Student: The target is a STAS domain-containing protein from Candidatus Cloacimonadota, possibly just one domain of it: MNIELSLDGKVAKMKIDGILNSKNAYLLQEKLTEVLNSDATLLELDLLDCRNISSTGIGKILLFYKDFITKGGEIEVVRSSNSVYELFSMLKLNQLFTVNLG

The starting binder is a nanobody, numbered sequentially along its chain: QVQLQESGGGLVQAGGSLRLSCAASGRTDIINFMGWFRKAPGKEREFVAAIRLIFGVAYYADSVKGRFAFSRDNAKNTVYLQMNSLKPEDTAVYYCVATTSVSLRELTEEQFAYWGQGTQVTVSS

A model of the two together, with the target as the first chain:
Amino acid sequence: MNIELSLDGKVAKMKIDGILNSKNAYLLQEKLTEVLNSDATLLELDLLDCRNISSTGIGKILLFYKDFITKGGEIEVVRSSNSVYELFSMLKLNQLFTVNLG
Amino acid sequence: QVQLQESGGGLVQAGGSLRLSCAASGRTDIINFMGWFRKAPGKEREFVAAIRLIFGVAYYADSVKGRFAFSRDNAKNTVYLQMNSLKPEDTAVYYCVATTSVSLRELTEEQFAYWGQGTQVTVSS
Repeated sequence: MNIELSLDGKVAKMKIDGILNSKNAYLLQEKLTEVLNSDATLLELDLLDCRNISSTGIGKILLFYKDFITKGGEIEVVRSSNSVYELFSMLKLNQLFTVNLG
Repeated sequence: QVQLQESGGGLVQAGGSLRLSCAASGRTDIINFMGWFRKAPGKEREFVAAIRLIFGVAYYADSVKGRFAFSRDNAKNTVYLQMNSLKPEDTAVYYCVATTSVSLRELTEEQFAYWGQGTQVTVSS
């Protein structure tokens, strides 16, 4: 599992490649904390090459979202794999932030 | 369809307070943000405040921060704007607004699909 993060002023761009599970979710939390501590108010998540996200990974994203919106932040999943798109739709995360397929 | 009904406007002396109400009806389950714009004579409509209904996170224009505050009654699909320390510059028609968007990256009138009829607020010295 690999996470690339780019901070460009008000925009953070994060790409997650591979499988996000309970054993590596701490890496996601560390990168999300870096975004919270930056000036970014938009997180663009690229999940096209992310094939699976565990409940622990979803939990990290939701905790981040709750904190991020208090500073005026927004999340956008700019593209996602079909499995992640369906998972996010089933869990109604697309009612909290924008989730795009492919 | 979503309908918005404002109330609570009126005349008040500078330094006074008013509480605006906006009741939403119709398809209220699809609304993600509610808020207020205002139109003063000779000025463009301007954003005043908005609330993200999930978790109740509020956003304010710099000109009203610290003086205006949201509250809401979820059971009645109603938001309130408490306006304190009112100034003559706050004189305007206040419009309740709502959107089904999940994001407020732009706080422009085009982002809000639903508008009330407006309520007049007049602040005299």

Which site are we looking at?

Tutor: It spans the target's helical residues Y65, K66, I69, T70 and N94 to L96, strand residues L42, E74 and E76, and loop residues G72, G73, F97 and T98. All structures and binding effects here come from computation rather than measurement. The starting nanobody, our first working design, has no reliable pose on the target.

Student: Round one is R52P, in the binder's CDR2. Without a pose, the arginine has no known partner. What happens?

Tutor: The variant comes out behind in the prediction and is dropped. It has no dependable pose either, so contacts cannot tell us why.

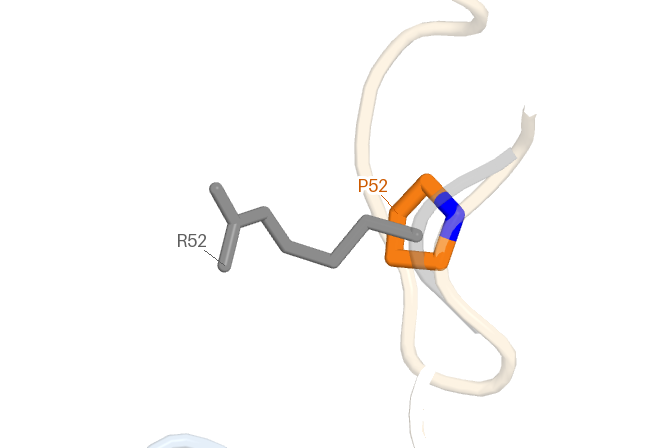
R52P, old binder overlaid on the new pose, with no target residue nearby; close-ups show old side chains gray, new ones orange and target residues blue. Dashes in these pictures mark polar contacts in a single prediction; the text counts only contacts that most of the models share.

Student: What about V102F with S103D in CDR3, where the old contacts are also unknown?

Tutor: The pair underperforms in silico, and the placement stays uncertain. We cannot separate the effect of the added bulk from that of the negative charge, and neither is kept.

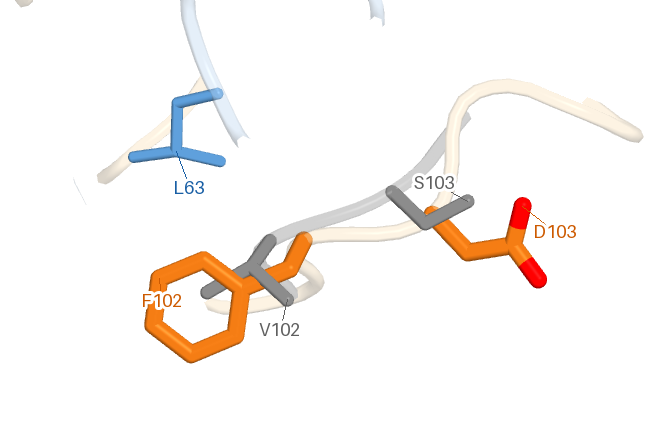
V102F and S103D near target L63, old binder overlaid on the new pose.

Student: F55Y adds a hydroxyl to a CDR2 ring with no established contacts. Does it matter?

Tutor: Predicted affinity rises, and F55Y enters the working design. A credible pose appears, with Y55 resting against target Y65 and K66. Tyrosine may suit this partly polar helix surface by offering a ring with a water-friendly tip, though no hydrogen bond explains the gain.

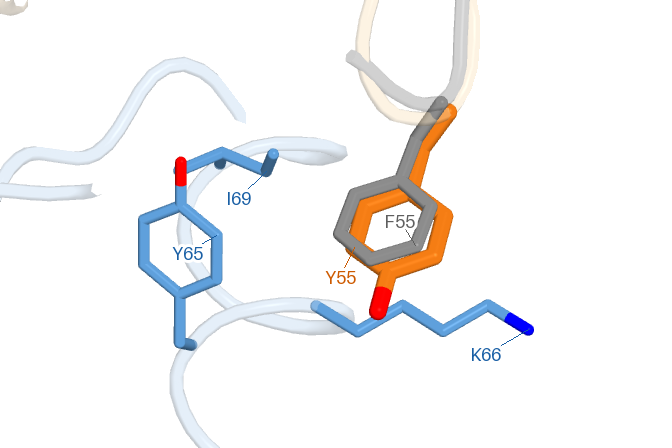
F55Y with target Y65, K66 and I69.

Student: Next come S103K and R105M. Binder S103 hydrogen-bonds to target E74, while binder R105 forms salt bridges with target E74 and E76.

Tutor: Predicted affinity falls sharply and the pose becomes unreliable, so both residues stay as they were. Methionine cannot pair with those glutamates, and lysine may be too long to replace serine. Either edit could be responsible.

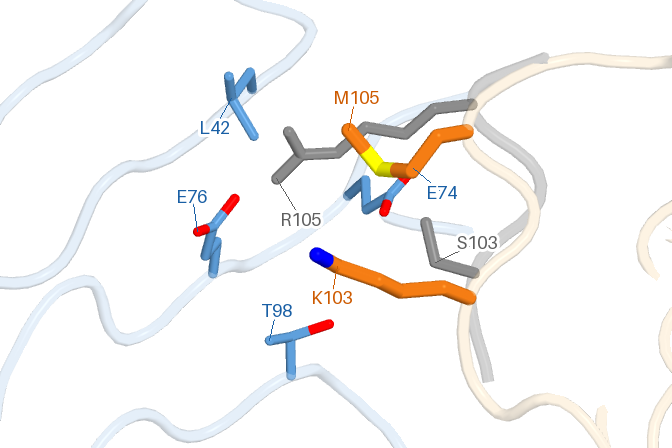
S103K and R105M overlaid on the earlier pose, with target L42, E74, E76 and T98.

Student: And E110G? That CDR3 glutamate has no lasting contact with the target.

Tutor: It comes out behind in the prediction, with no trustworthy pose, and is set aside. Glycine might loosen the loop, but the contacts offer no explanation.

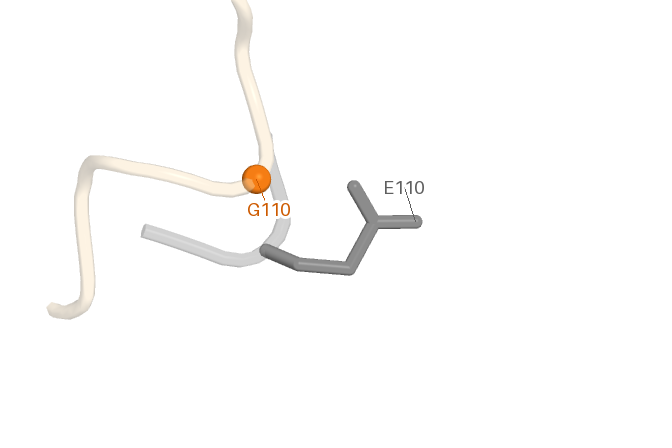
E110G, with no target residue close enough to draw.

Student: Binder L104 only grazes target E74. How does L104R do?

Tutor: It underperforms in silico, so leucine stays. The arginine hydrogen-bonds to the backbone of target G72, and its own backbone bonds to target E74. Binder I54 also gains packing on target L96, but binder R52 loses its packing on target I69. Perhaps that shift costs more than the new bonds return.

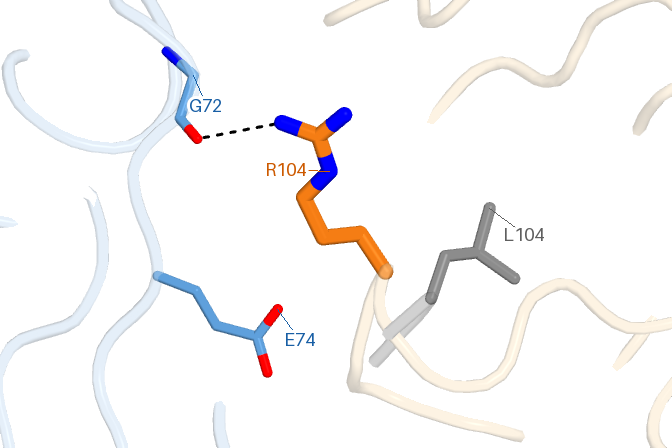
L104R with target G72 and E74.

Student: Now R52G with S103T. Binder R52 hydrogen-bonds to target Y65 and lies against I69, and binder S103 has its bond to target E74.

Tutor: This variant comes out far behind in the prediction, without a convincing pose, and is discarded. Glycine removes the side chain behind R52's contacts, while threonine keeps a hydroxyl but adds a branch that may crowd the site. This round cannot divide the blame.

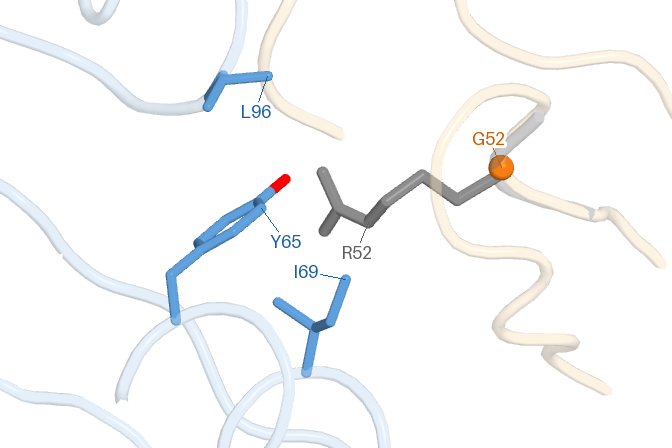
R52G overlaid on the earlier pose, with target Y65, I69 and L96.

Student: What if E110G is paired with E106D? Neither CDR3 glutamate touches the target consistently.

Tutor: Predicted affinity falls, and the working design is unchanged. The new residues stay out of steady contact too. Elsewhere, binder R52 gains a salt bridge to target E74 and binder Y55 packs against target I69, while binder S103 and R105 lose their polar links to E74. The effect seems indirect, perhaps through loop shape.

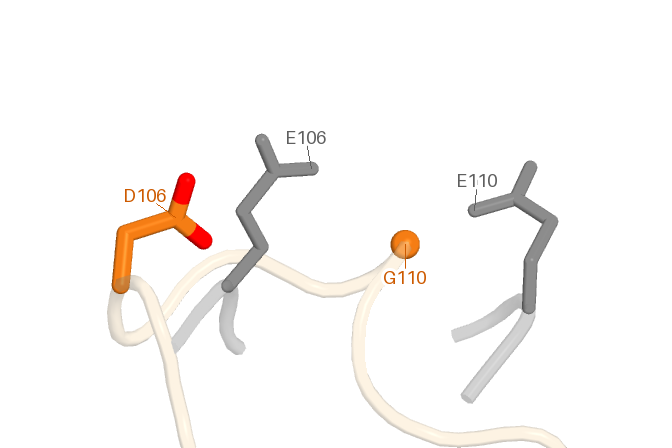
E106D and E110G, with no target residue in drawing range.

Student: The next round combines E110G with N32K. Binder N32, in CDR1, just brushes target Q95.

Tutor: Together they outperform the working design in silico, and both carry forward. K32 hydrogen-bonds to target Q95, plausibly thanks to its longer reach, while G110 makes no steady contact. Binder I54 settles against target L96, and binder Y59 against target G72. As in the previous round, binder R52 takes over the pairing with target E74 from S103 and R105, so that swap alone does not decide the outcome. Since E110G alone came out behind, N32K probably drives the gain.

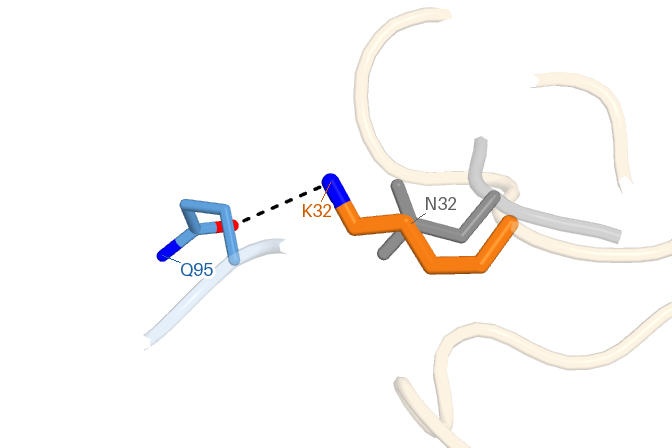
N32K with target Q95.

Student: What about I31T in CDR1 with E109R in CDR3? Neither old residue has a stable target contact.

Tutor: The pair comes out ahead in the prediction and joins the working design, although neither new residue touches the target steadily. Binder S103 regains its hydrogen bond to target E74, and binder R105 bonds to E74 through both backbone and side chain. In exchange, binder R52 gives up its salt bridge, S103 its packing on E74, and binder V57 its packing on target T70. A more positive CDR3 may suit the acidic strand, but neither edit is tested alone.

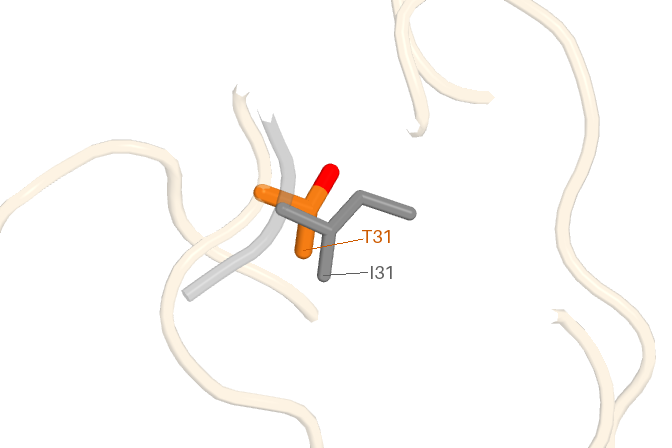
I31T, with no target residue near enough to show.

Student: Then S103E, replacing the serine that hydrogen-bonds to target E74?

Tutor: Predicted affinity falls steeply, and no reliable pose remains. Serine stays. A glutamate here would probably be repelled by target E74 and E76. Size may matter too, since variants carrying aspartate, lysine or threonine here also came out behind, though each included another edit.

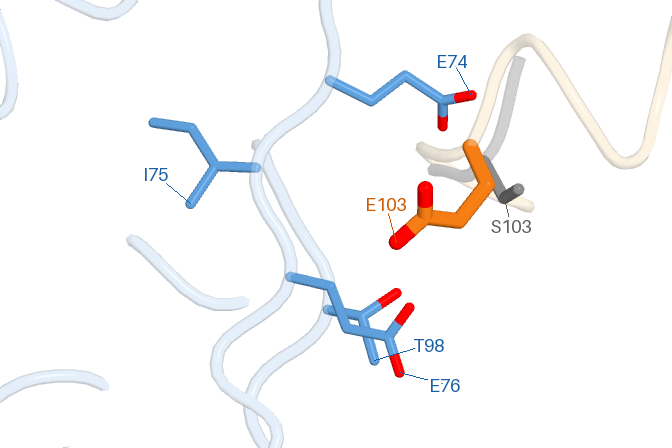
S103E overlaid on the earlier pose, with target E74, I75, E76 and T98.

Student: Binder V57, in CDR2, sits against target I69. What does V57L do?

Tutor: It outperforms valine in silico and is adopted. L57 keeps the contact with target I69 and also reaches T70. The longer hydrophobic side chain likely covers more of this helix surface.

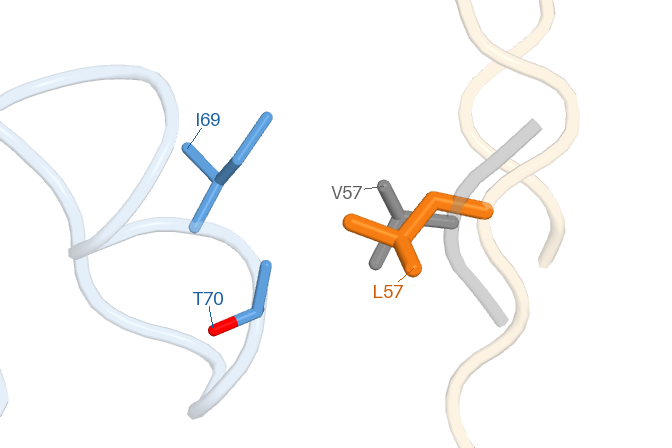
V57L with target I69 and T70.

Student: And R52L, where the arginine bonds to target Y65 and packs against I69?

Tutor: It underperforms badly in silico, leaving the pose uncertain, so arginine remains. Leucine could offer packing but has no side-chain hydrogen-bond donor. Proline and glycine lack one too, which suggests that this position needs both reach and a polar tip.

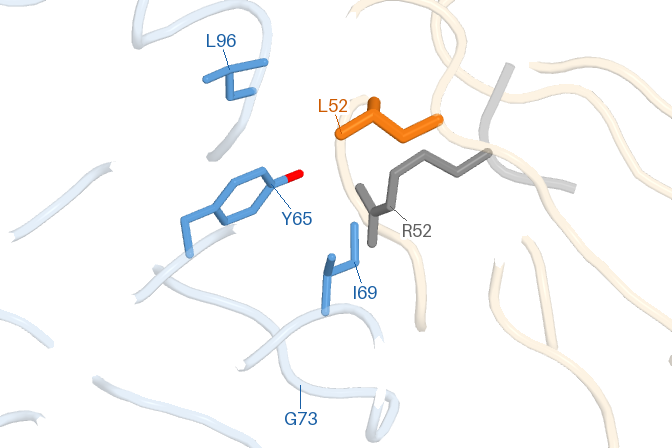
R52L with target Y65, I69, G73 and L96.

Student: Binder V102 nestles against target Q95, L96 and F97. How does V102Q fare?

Tutor: It comes out far behind in the prediction, with no dependable placement, and is dropped. Glutamine is longer and polar, probably a poor match for a snug, largely hydrophobic spot. The earlier variant with phenylalanine here also fits a preference for compactness, though S103D clouds that comparison.

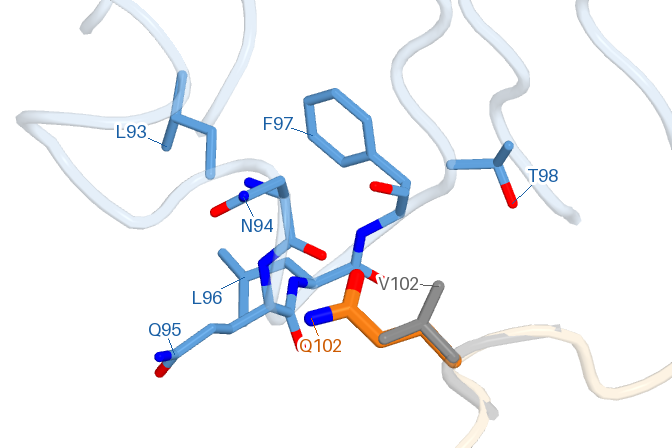
V102Q overlaid on the earlier pose, with target L93 to T98, including Q95, L96 and F97.

Student: What of F112Y, at a CDR3 position without steady target contact?

Tutor: Predicted affinity is essentially unchanged, and the working design keeps phenylalanine. Tyrosine finds no lasting partner on the target either, so its hydroxyl presumably has little to contribute.

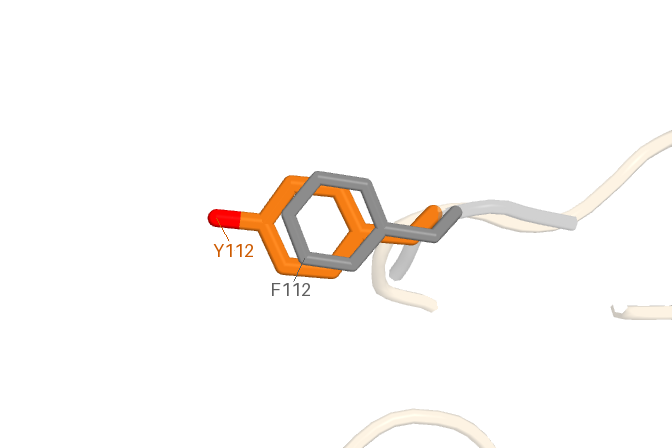
F112Y, with no target residue close enough to appear.

Student: Binder R105 packs against target L42 and E74, bonds to E74 through its backbone, and forms salt bridges with E74 and E76. What happens with R105N?

Tutor: Predicted affinity falls a long way and the pose is no longer credible, so arginine is retained. Asparagine is short and neutral. Like the methionine tried earlier, it lacks the positive charge that these glutamates appear to call for.

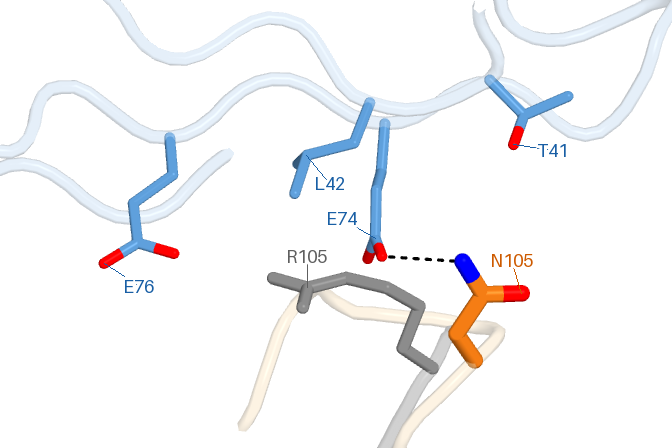
R105N with target T41, L42, E74 and E76.

Student: Where does that leave the design?

Tutor: The best design carries I31T, N32K, F55Y, V57L, E109R and E110G. It comes out far ahead of the start in the prediction, with a confidently modelled interface. Its sequence is: QVQLQESGGGLVQAGGSLRLSCAASGRTDITKFMGWFRKAPGKEREFVAAIRLIYGLAYYADSVKGRFAFSRDNAKNTVYLQMNSLKPEDTAVYYCVATTSVSLRELTRGQFAYWGQGTQVTVSS

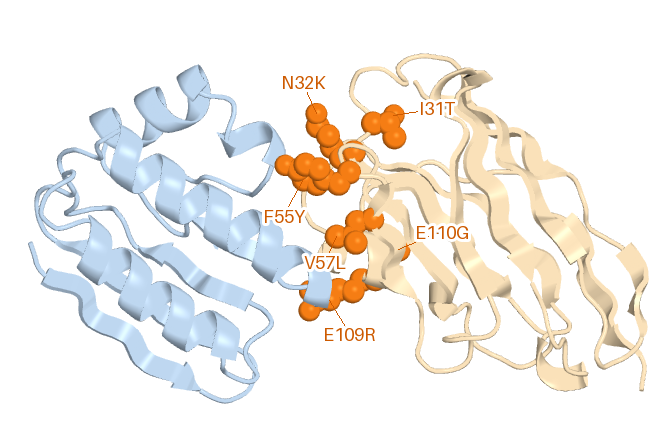
The final complex, with the target pale blue, the binder pale orange and side chains that differ from the start as orange spheres.

Student: So what does this target want from a binder?

Tutor: The predictions favor CDR2 covering the target's Y65 to T70 helix surface. That means tyrosine at binder position 55 against target Y65, K66 and I69, leucine at 57 against I69 and T70, and arginine at 52 bonding to Y65 while packing on I69. Binder Y59 adds a hydrogen bond to the backbone of target I69 and packs against I69 and G72, though no edit tests it.

In CDR3, they favor a compact hydrophobic valine at 102 against target Q95, L96 and F97, and a small serine at 103 bonding to target E74. Leucine at 104 lies on target G72 and bonds to E74 through its backbone. A long, positive arginine at 105 meets target E74 and E76 and rests on L42.

The modelled results argue against removing either interface arginine, putting a larger or acidic side chain at 103, making 102 long and polar, or placing arginine at 104. Positions without target contacts also deserve care, since editing them can rearrange the predicted interface.